# Minibinder design against N-(5'-phosphoribosyl)anthranilate isomerase

The target was N-(5'-phosphoribosyl)anthranilate isomerase from Rhodobacterales.

Target sequence: MTLPTELTPQHWITHVFSAKSAREGGVVRRKIRDIERYVGLDAFLEELHRRGYHAVENAGQLVIFCNQQPVRIMTGPIFSKRSIRNL

Starting binder sequence: MLSIEDYVFAYRQSRKNAESLYADLIAEGKSEKTARRRALDFFAYAFETHIEDLEQLAEEEAQ

In silico complex, binder last:
């Protein structure tokens, strides 16, 4: 499908957060390339901050948690692994 | 598999997205023809995207 040629940042942001998962406080995924094209990454991260949402980048996508709960990376270094890991 | 309600949701959100763009373009002084063309392009993009989001959600719920 062809991307729109002229789309304002605000219309794109509104569209993203109108997704069912976003309205329900779930997860939405968007390509970093599209975020940069239609909004700009810094500006989009400011919008996430305003909403209290968190996000992580993975493989060219931003994974957006549309709620204000903390996010933890569960596969990083852990204290209780084989007991001898840095945090 | 998406339900009829899922398709209705995608349609309604995409219509709202496109109507907002149309109205703003008219307010900026764009012609009706230009505003309609751009709103229809945005509708198609938004609808496909809403469907993809719903498919992902349905897959997660089937787990």
């Amino acid at each position: 499908m062809t991307l729109p040629t002229e789309l304002t940042p605000q219309h794109w942001i509104t569209h993203v957060f109108s997704a069912k998962s976003a309205r329900e406080g779930g997860v939405v995924r968007r390509k970093i390339r599209d975020i940069e094209r239609y909004v700009g990454l810094d500006a989009f991260l400011e919008e996430l901050h305003r909403r209290g949402y968190h996000a992580v980048e993975n493989a060219g996508q931003l994974v957006i948690f549309c709620n204000q709960q903390p996010v933890r990376i569960m596969t990083g270094p852990i204290f209780s692994k084989r007991s001898i890991r840095n945090l | 598999m998406l339900s009829i309600e899922d398709y209705v949701f995608a349609y309604r959100q995409s219509r709202k997205n496109a109507e907002s763009l149309y109205a703003d373009l008219i307010a900026e002084g764009k012609s009706e023809k230009t505003a309609r063309r751009r709103a229809l392009d945005f509708f198609a993009y938004a609808f496909e995207t809403h469907i993809e989001d719903l498919e992902q959600l349905a897959e997660e719920e089937a787990q």

All structures and binding changes described here were computed predictions rather than measurements.

## Step 1

With the starting binder as the template, Leu21 to Thr and Glu60 to Gln were predicted to be, in a word, worse, and by a large margin. In helix 1, Thr21 still lay against target His11, though with less nonpolar surface than leucine. In helix 2, neutral Gln60 lost the salt bridge to target Arg29, which gained a hydrogen bond from binder Gln56. Either replacement could have been responsible.

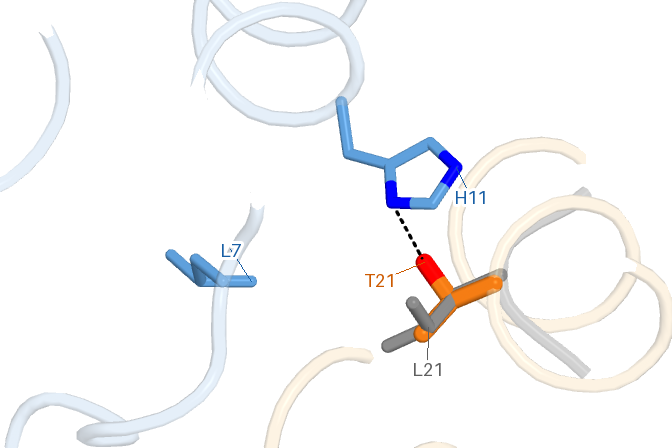
Leu21 to Thr near target Leu7 and His11, with the old side chain gray, the new one orange and target residues blue. Here and below, any dashes link polar atoms that lie close in one sampled model; only those that persist from model to model count as bonds in the text.

## Step 2

Relative to the template, Glu48 to Asp and Glu60 to Asp, both in helix 2, left predicted complex formation essentially unaffected. The shorter acids kept their partners, Asp48 touching target Met1 and Asp60 pairing with target Arg29, although binder Glu61 now approached the like-charged target Glu24. Charge apparently mattered more than length at position 60. The template was retained.

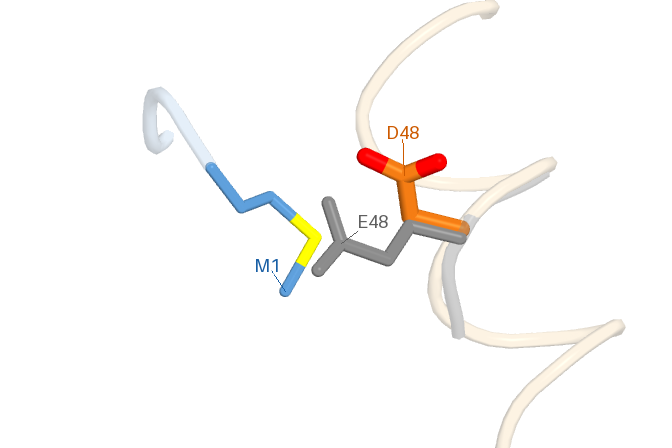
Glu48 to Asp beside target Met1.

## Step 3

The computed verdict on Tyr45 to Ile, Thr49 to Ser and Leu57 to Asn was strongly detrimental. Tyr45 had covered target Met1, Leu3 and Pro4 and hydrogen-bonded to target Trp12, whereas isoleucine only grazed target Tyr38. Ser49 loosened the contact with target His15, and Asn57 withdrew from target Lys20. The smaller side chains probably left helix 2 underpacked along its length.

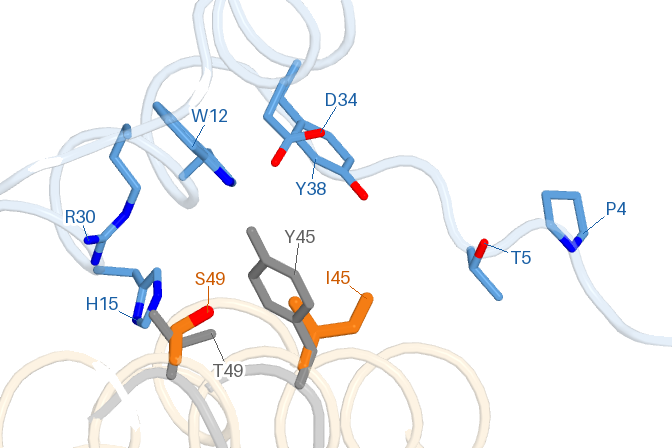
Tyr45 to Ile and Thr49 to Ser, with target Pro4, Trp12, His15 and Tyr38.

## Step 4

Predicted affinity after Leu21 to Ser, Asp53 to Tyr and Leu54 to Phe was greatly reduced. In the template, Leu21 rested on target His11, Asp53 formed a salt bridge with target Arg30, and Leu54 met target Lys20. Removing a charge and adding two rings to helix 2 may have disrupted this arrangement, but the variant could not be placed reliably.

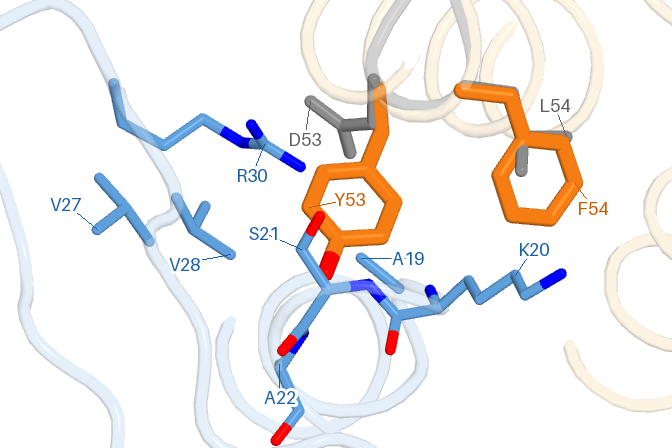
Asp53 to Tyr and Leu54 to Phe, overlaid on the template's pose near target Ala19, Lys20 and Arg30.

## Step 5

In a word, the prediction for Ala44 to Asp, Tyr45 to Glu and Glu48 to Leu was worse. Position 44 made no lasting contact before or after. Glu45 gave up the tyrosine's interactions with the target's N-terminal loop and Trp12, Leu48 left target Met1, and binder Arg38 lost its salt bridge to target Glu6. A carboxylate was probably a poor substitute for the ring on this largely nonpolar patch.

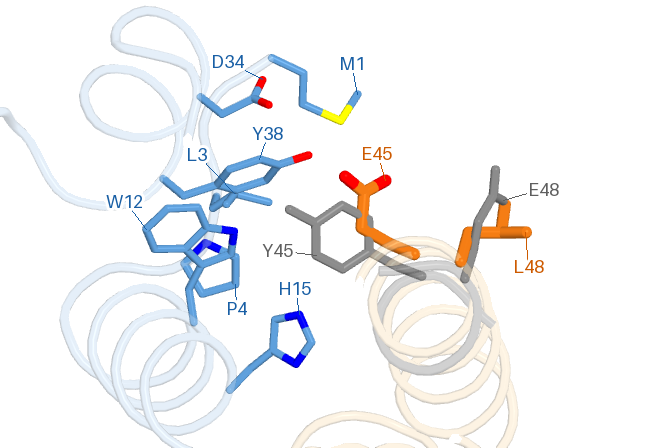
Tyr45 to Glu and Glu48 to Leu, with target Met1, Leu3, Pro4 and Trp12.

## Step 6

Relative to the template, Ser20 to Ala, Leu57 to Arg and Glu60 to Asp were predicted to favor complex formation. Arg57 kept the leucine's packing against target Lys20, despite their like charges, and added a salt bridge to target Glu24. Asp60 still paired with target Arg29. Ala20, like serine, scarcely reached target His11 but may have stabilized helix 1. The new salt bridge was a plausible, though not isolated, cause. This variant became the template.

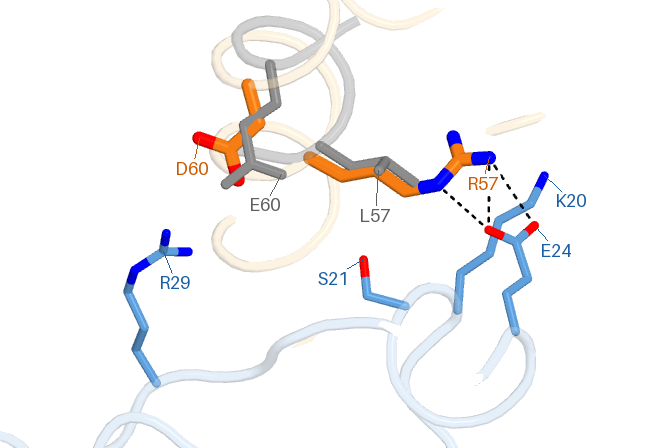
Leu57 to Arg and Glu60 to Asp, with target Lys20, Glu24 and Arg29.

## Step 7

For Phe42 to Lys, Tyr45 to Met and Ala46 to Ser, the predicted verdict was severely detrimental. Phe42 had nestled among target Leu7, His11 and His15, with Ala46 also on His15 and Tyr45 on target Trp12. The binder now adopted a different pose, with Lys42 and Ser46 disengaged and Met45 against target Arg37. This nonpolar face of helix 2 had probably anchored the original orientation.

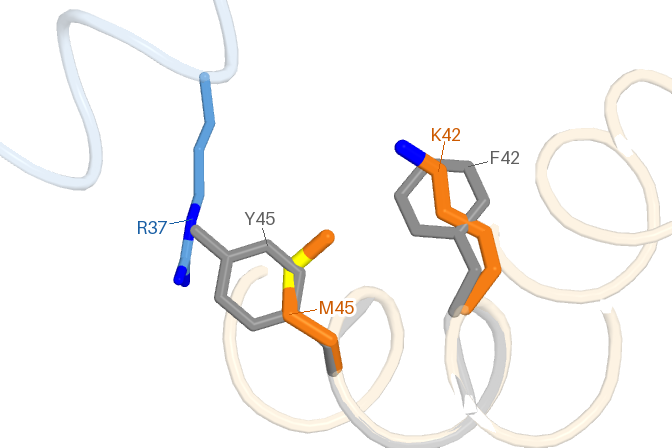
Tyr45 to Met and Phe42 to Lys near target Arg37, with the previous binder overlaid on the new pose.

## Step 8

Modelled affinity after Asp6 to Ser and Asp24 to Asn, both in helix 1, was reduced. Position 6 lost only a marginal contact with target Lys20. Asn24 stayed against target His11 but lost the hydrogen bond, and a new one from the backbone of binder Ala20 evidently did not compensate. A carboxylate may accept the histidine's hydrogen bond better than an amide does.

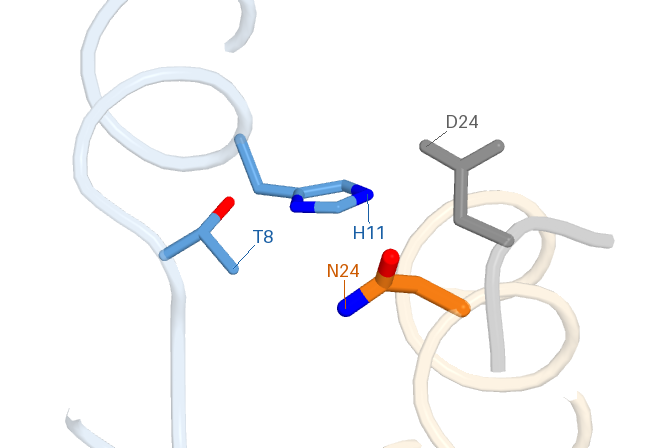
Asp24 to Asn near target Thr8 and His11.

## Step 9

Glu52 to Gly and Arg57 to His were summed up by the prediction as worse. His57 touched target Ser21 instead of Lys20 and exchanged the salt bridge with target Glu24 for a hydrogen bond. Position 52 had no persistent target contact, but glycine could have destabilized helix 2, so the lost charge was not the only candidate cause.

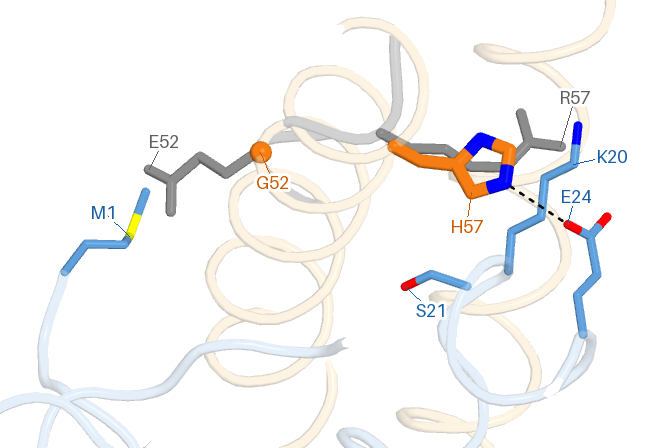
Arg57 to His and Glu52 to Gly, with target Lys20, Ser21 and Glu24.

## Step 10

Compared with the template, Ala20 to Ser, Ala46 to Ile and Arg57 to Met were expected to disfavor complex formation. Ser20 remained peripheral, while Met57 lay against target Lys20 and Ser21 without pairing with target Glu24. Ile46 still touched target His15, but binder Asn17 and Phe42 both lost that histidine, suggesting that the branched side chain crowded them out.

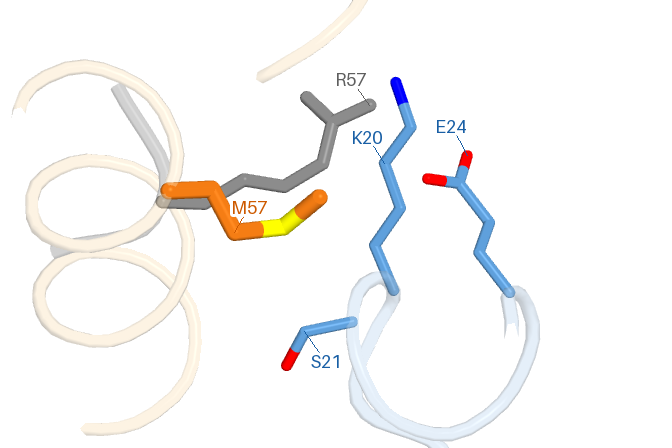
Arg57 to Met, with target Lys20, Ser21 and Glu24.

## Step 11

Ala20 to Gly, Asp24 to Asn and Tyr45 to Ile received a computed verdict of strongly detrimental. The Gly20 backbone hydrogen-bonded to target His11, but Asn24 again lacked that bond, and binder Phe42 slipped off the same histidine. Ile45 reached target Met1 and Leu3 but left Trp12. Weakening both the His11 and Trp12 sites probably outweighed the new contacts.

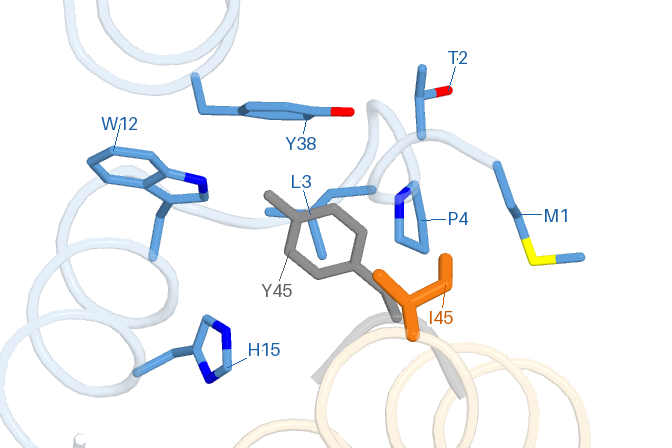
Tyr45 to Ile, with target Met1, Leu3, Pro4 and Trp12.

## Step 12

Expected affinity after Phe42 to His, Ala46 to Gln and His50 to Leu fell sharply. All three original helix 2 residues had contacted target His15, and His50 had hydrogen-bonded to it and to target Ser18. No dependable binding mode emerged, so it could only be inferred that this site needed its nonpolar packing, its hydrogen bonds or both.

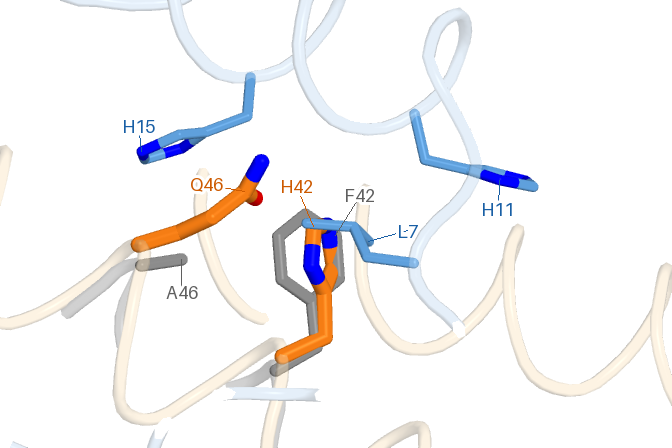
Phe42 to His and Ala46 to Gln, overlaid on the template's pose near target Leu7, His11 and His15.

## Step 13

Phe9 to Leu, Ala20 to Gly and Arg57 to Gln were, in brief, predicted to be much worse. In helix 1, Phe9 had spanned target Ala19, Lys20 and Arg23, whereas leucine reached only Lys20. Gly20 remained marginal and may have loosened the helix. Gln57, like histidine earlier, offered target Glu24 a hydrogen bond in place of a salt bridge. The losses may have accumulated.

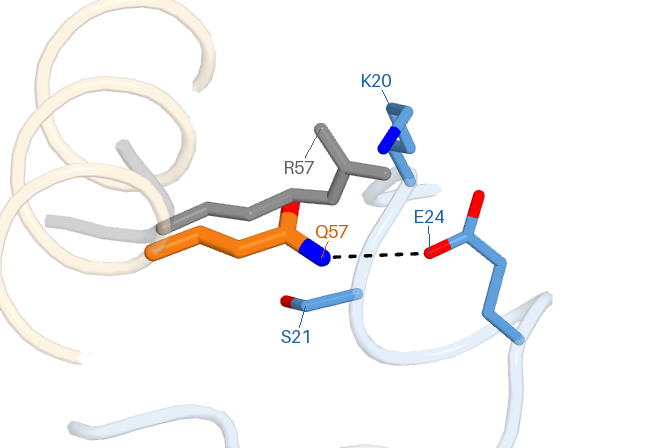
Arg57 to Gln, with target Lys20, Ser21 and Glu24.

## Step 14

Relative to the template, Gln13 to Trp and Tyr45 to Phe strongly disfavored complex formation in the model. Gln13 had only brushed target Ser18 and Arg23, and tryptophan may have been too bulky there. Phe45 lacked the hydroxyl available for hydrogen bonding to target Trp12. The variant's placement was too uncertain to distinguish these explanations.

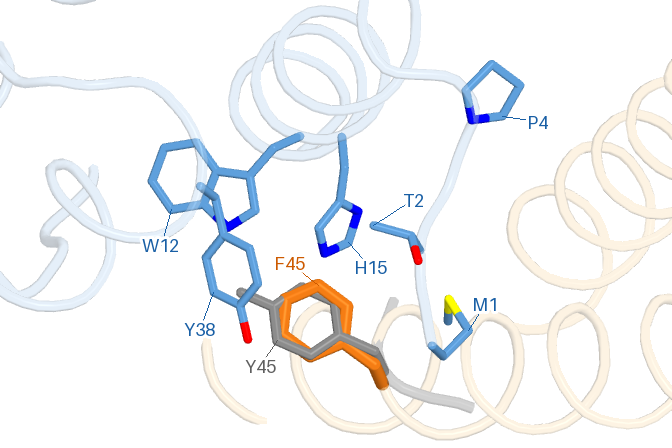
Tyr45 to Phe, with target Pro4, Trp12 and His15.

## Step 15

The predicted verdict on Asn17 to His and Asp53 to Tyr was highly detrimental. The replacements altered helix 1's hydrogen-bonding partner for target His15 and removed helix 2's counter-charge to target Arg30. As in step 4, a Tyr53 variant had no well-defined pose, which cast suspicion on that residue without clearing His17.

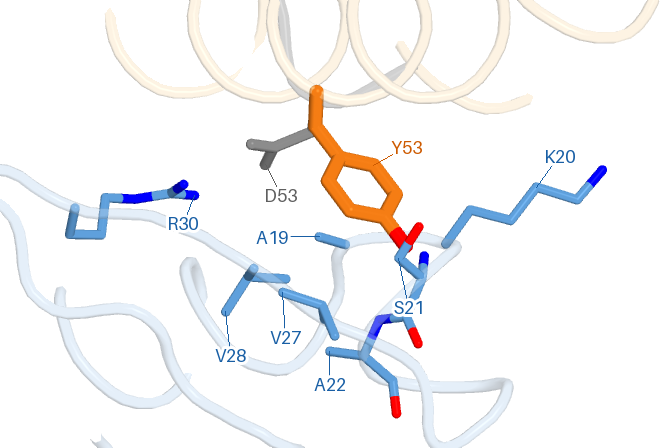
Asp53 to Tyr, overlaid on the template's pose near target Ala19, Lys20 and Arg30.

## Step 16

Computed affinity after Leu21 to Phe and Leu54 to Pro was greatly reduced. Phe21 extended the contact with target His11 to target Glu6 and Leu7. However, Pro54 lost target Lys20, as did binder Arg57, and binder Asp53 left target Ala19. Proline lacks the backbone hydrogen a helix needs and probably distorted helix 2, obscuring any effect of Phe21.

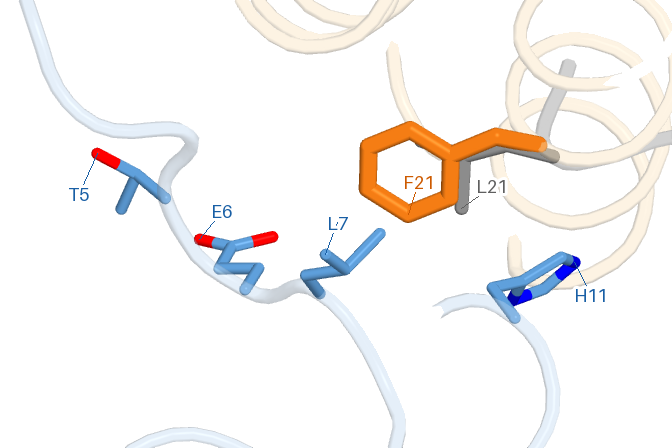
Leu21 to Phe, with target Thr5, Glu6, Leu7 and His11.

## Step 17

In a word, Gln13 to Met and Glu61 to Arg were predicted to be better. In helix 1, flexible Met13 settled against target Ser18, which glutamine had only skimmed. Near the end of helix 2, Glu61 had made no steady contact, and Arg61 only just reached target Glu24, but the charge reversal may have suited that acidic neighbor. The two contributions were not separated, and both replacements were kept.

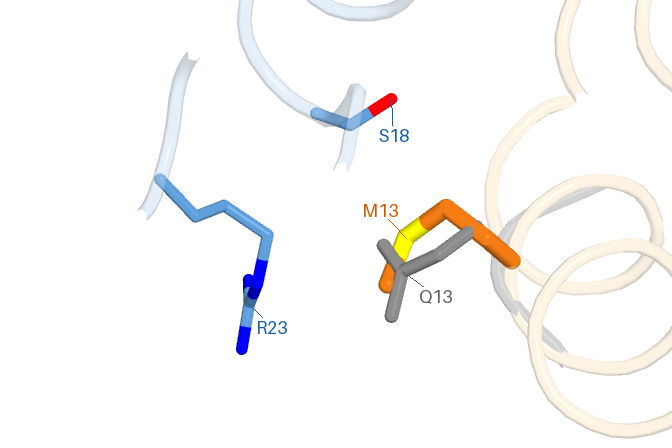
Gln13 to Met near target Ser18 and Arg23.

## Final design and target preferences

The step 17 variant was the best overall. It carried Gln13 to Met, Ser20 to Ala, Leu57 to Arg, Glu60 to Asp and Glu61 to Arg, and had a confidently modelled interface with better predicted binding than the starting design.

Final binder sequence: MLSIEDYVFAYRMSRKNAEALYADLIAEGKSEKTARRRALDFFAYAFETHIEDLEQRAEDRAQ

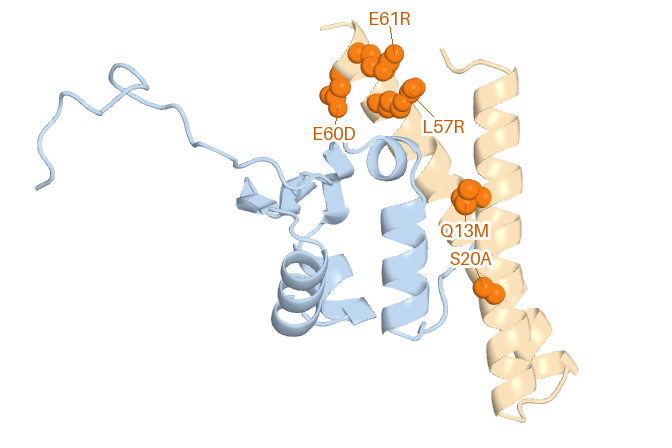
The final complex, with the target pale blue, the binder pale orange and side chains differing from the start shown as orange spheres.

Because replacements always came in groups, preferences at single positions remained inferences. Around target Leu7, His11, Trp12 and His15, the predictions favored a closely fitted binder surface: aromatic Phe42 and Tyr45, nonpolar Leu21, small Ala46 and Thr49, and hydrogen bonds from Asn17, Asp24, His50 and Tyr45. Near target Ser18 and Lys20, they favored nonpolar packing by binder Phe9, Met13 and Leu54.

Toward the end of helix 2, the predictions favored complementary charges: binder Asp53 for target Arg30, either acid at position 60 for target Arg29, and Arg57, possibly aided by Arg61, for target Glu24. They disfavored variants that neutralized these salt bridges, replaced Phe42 or Tyr45, added bulk at positions 46 or 53, or put glycine or proline within the helices.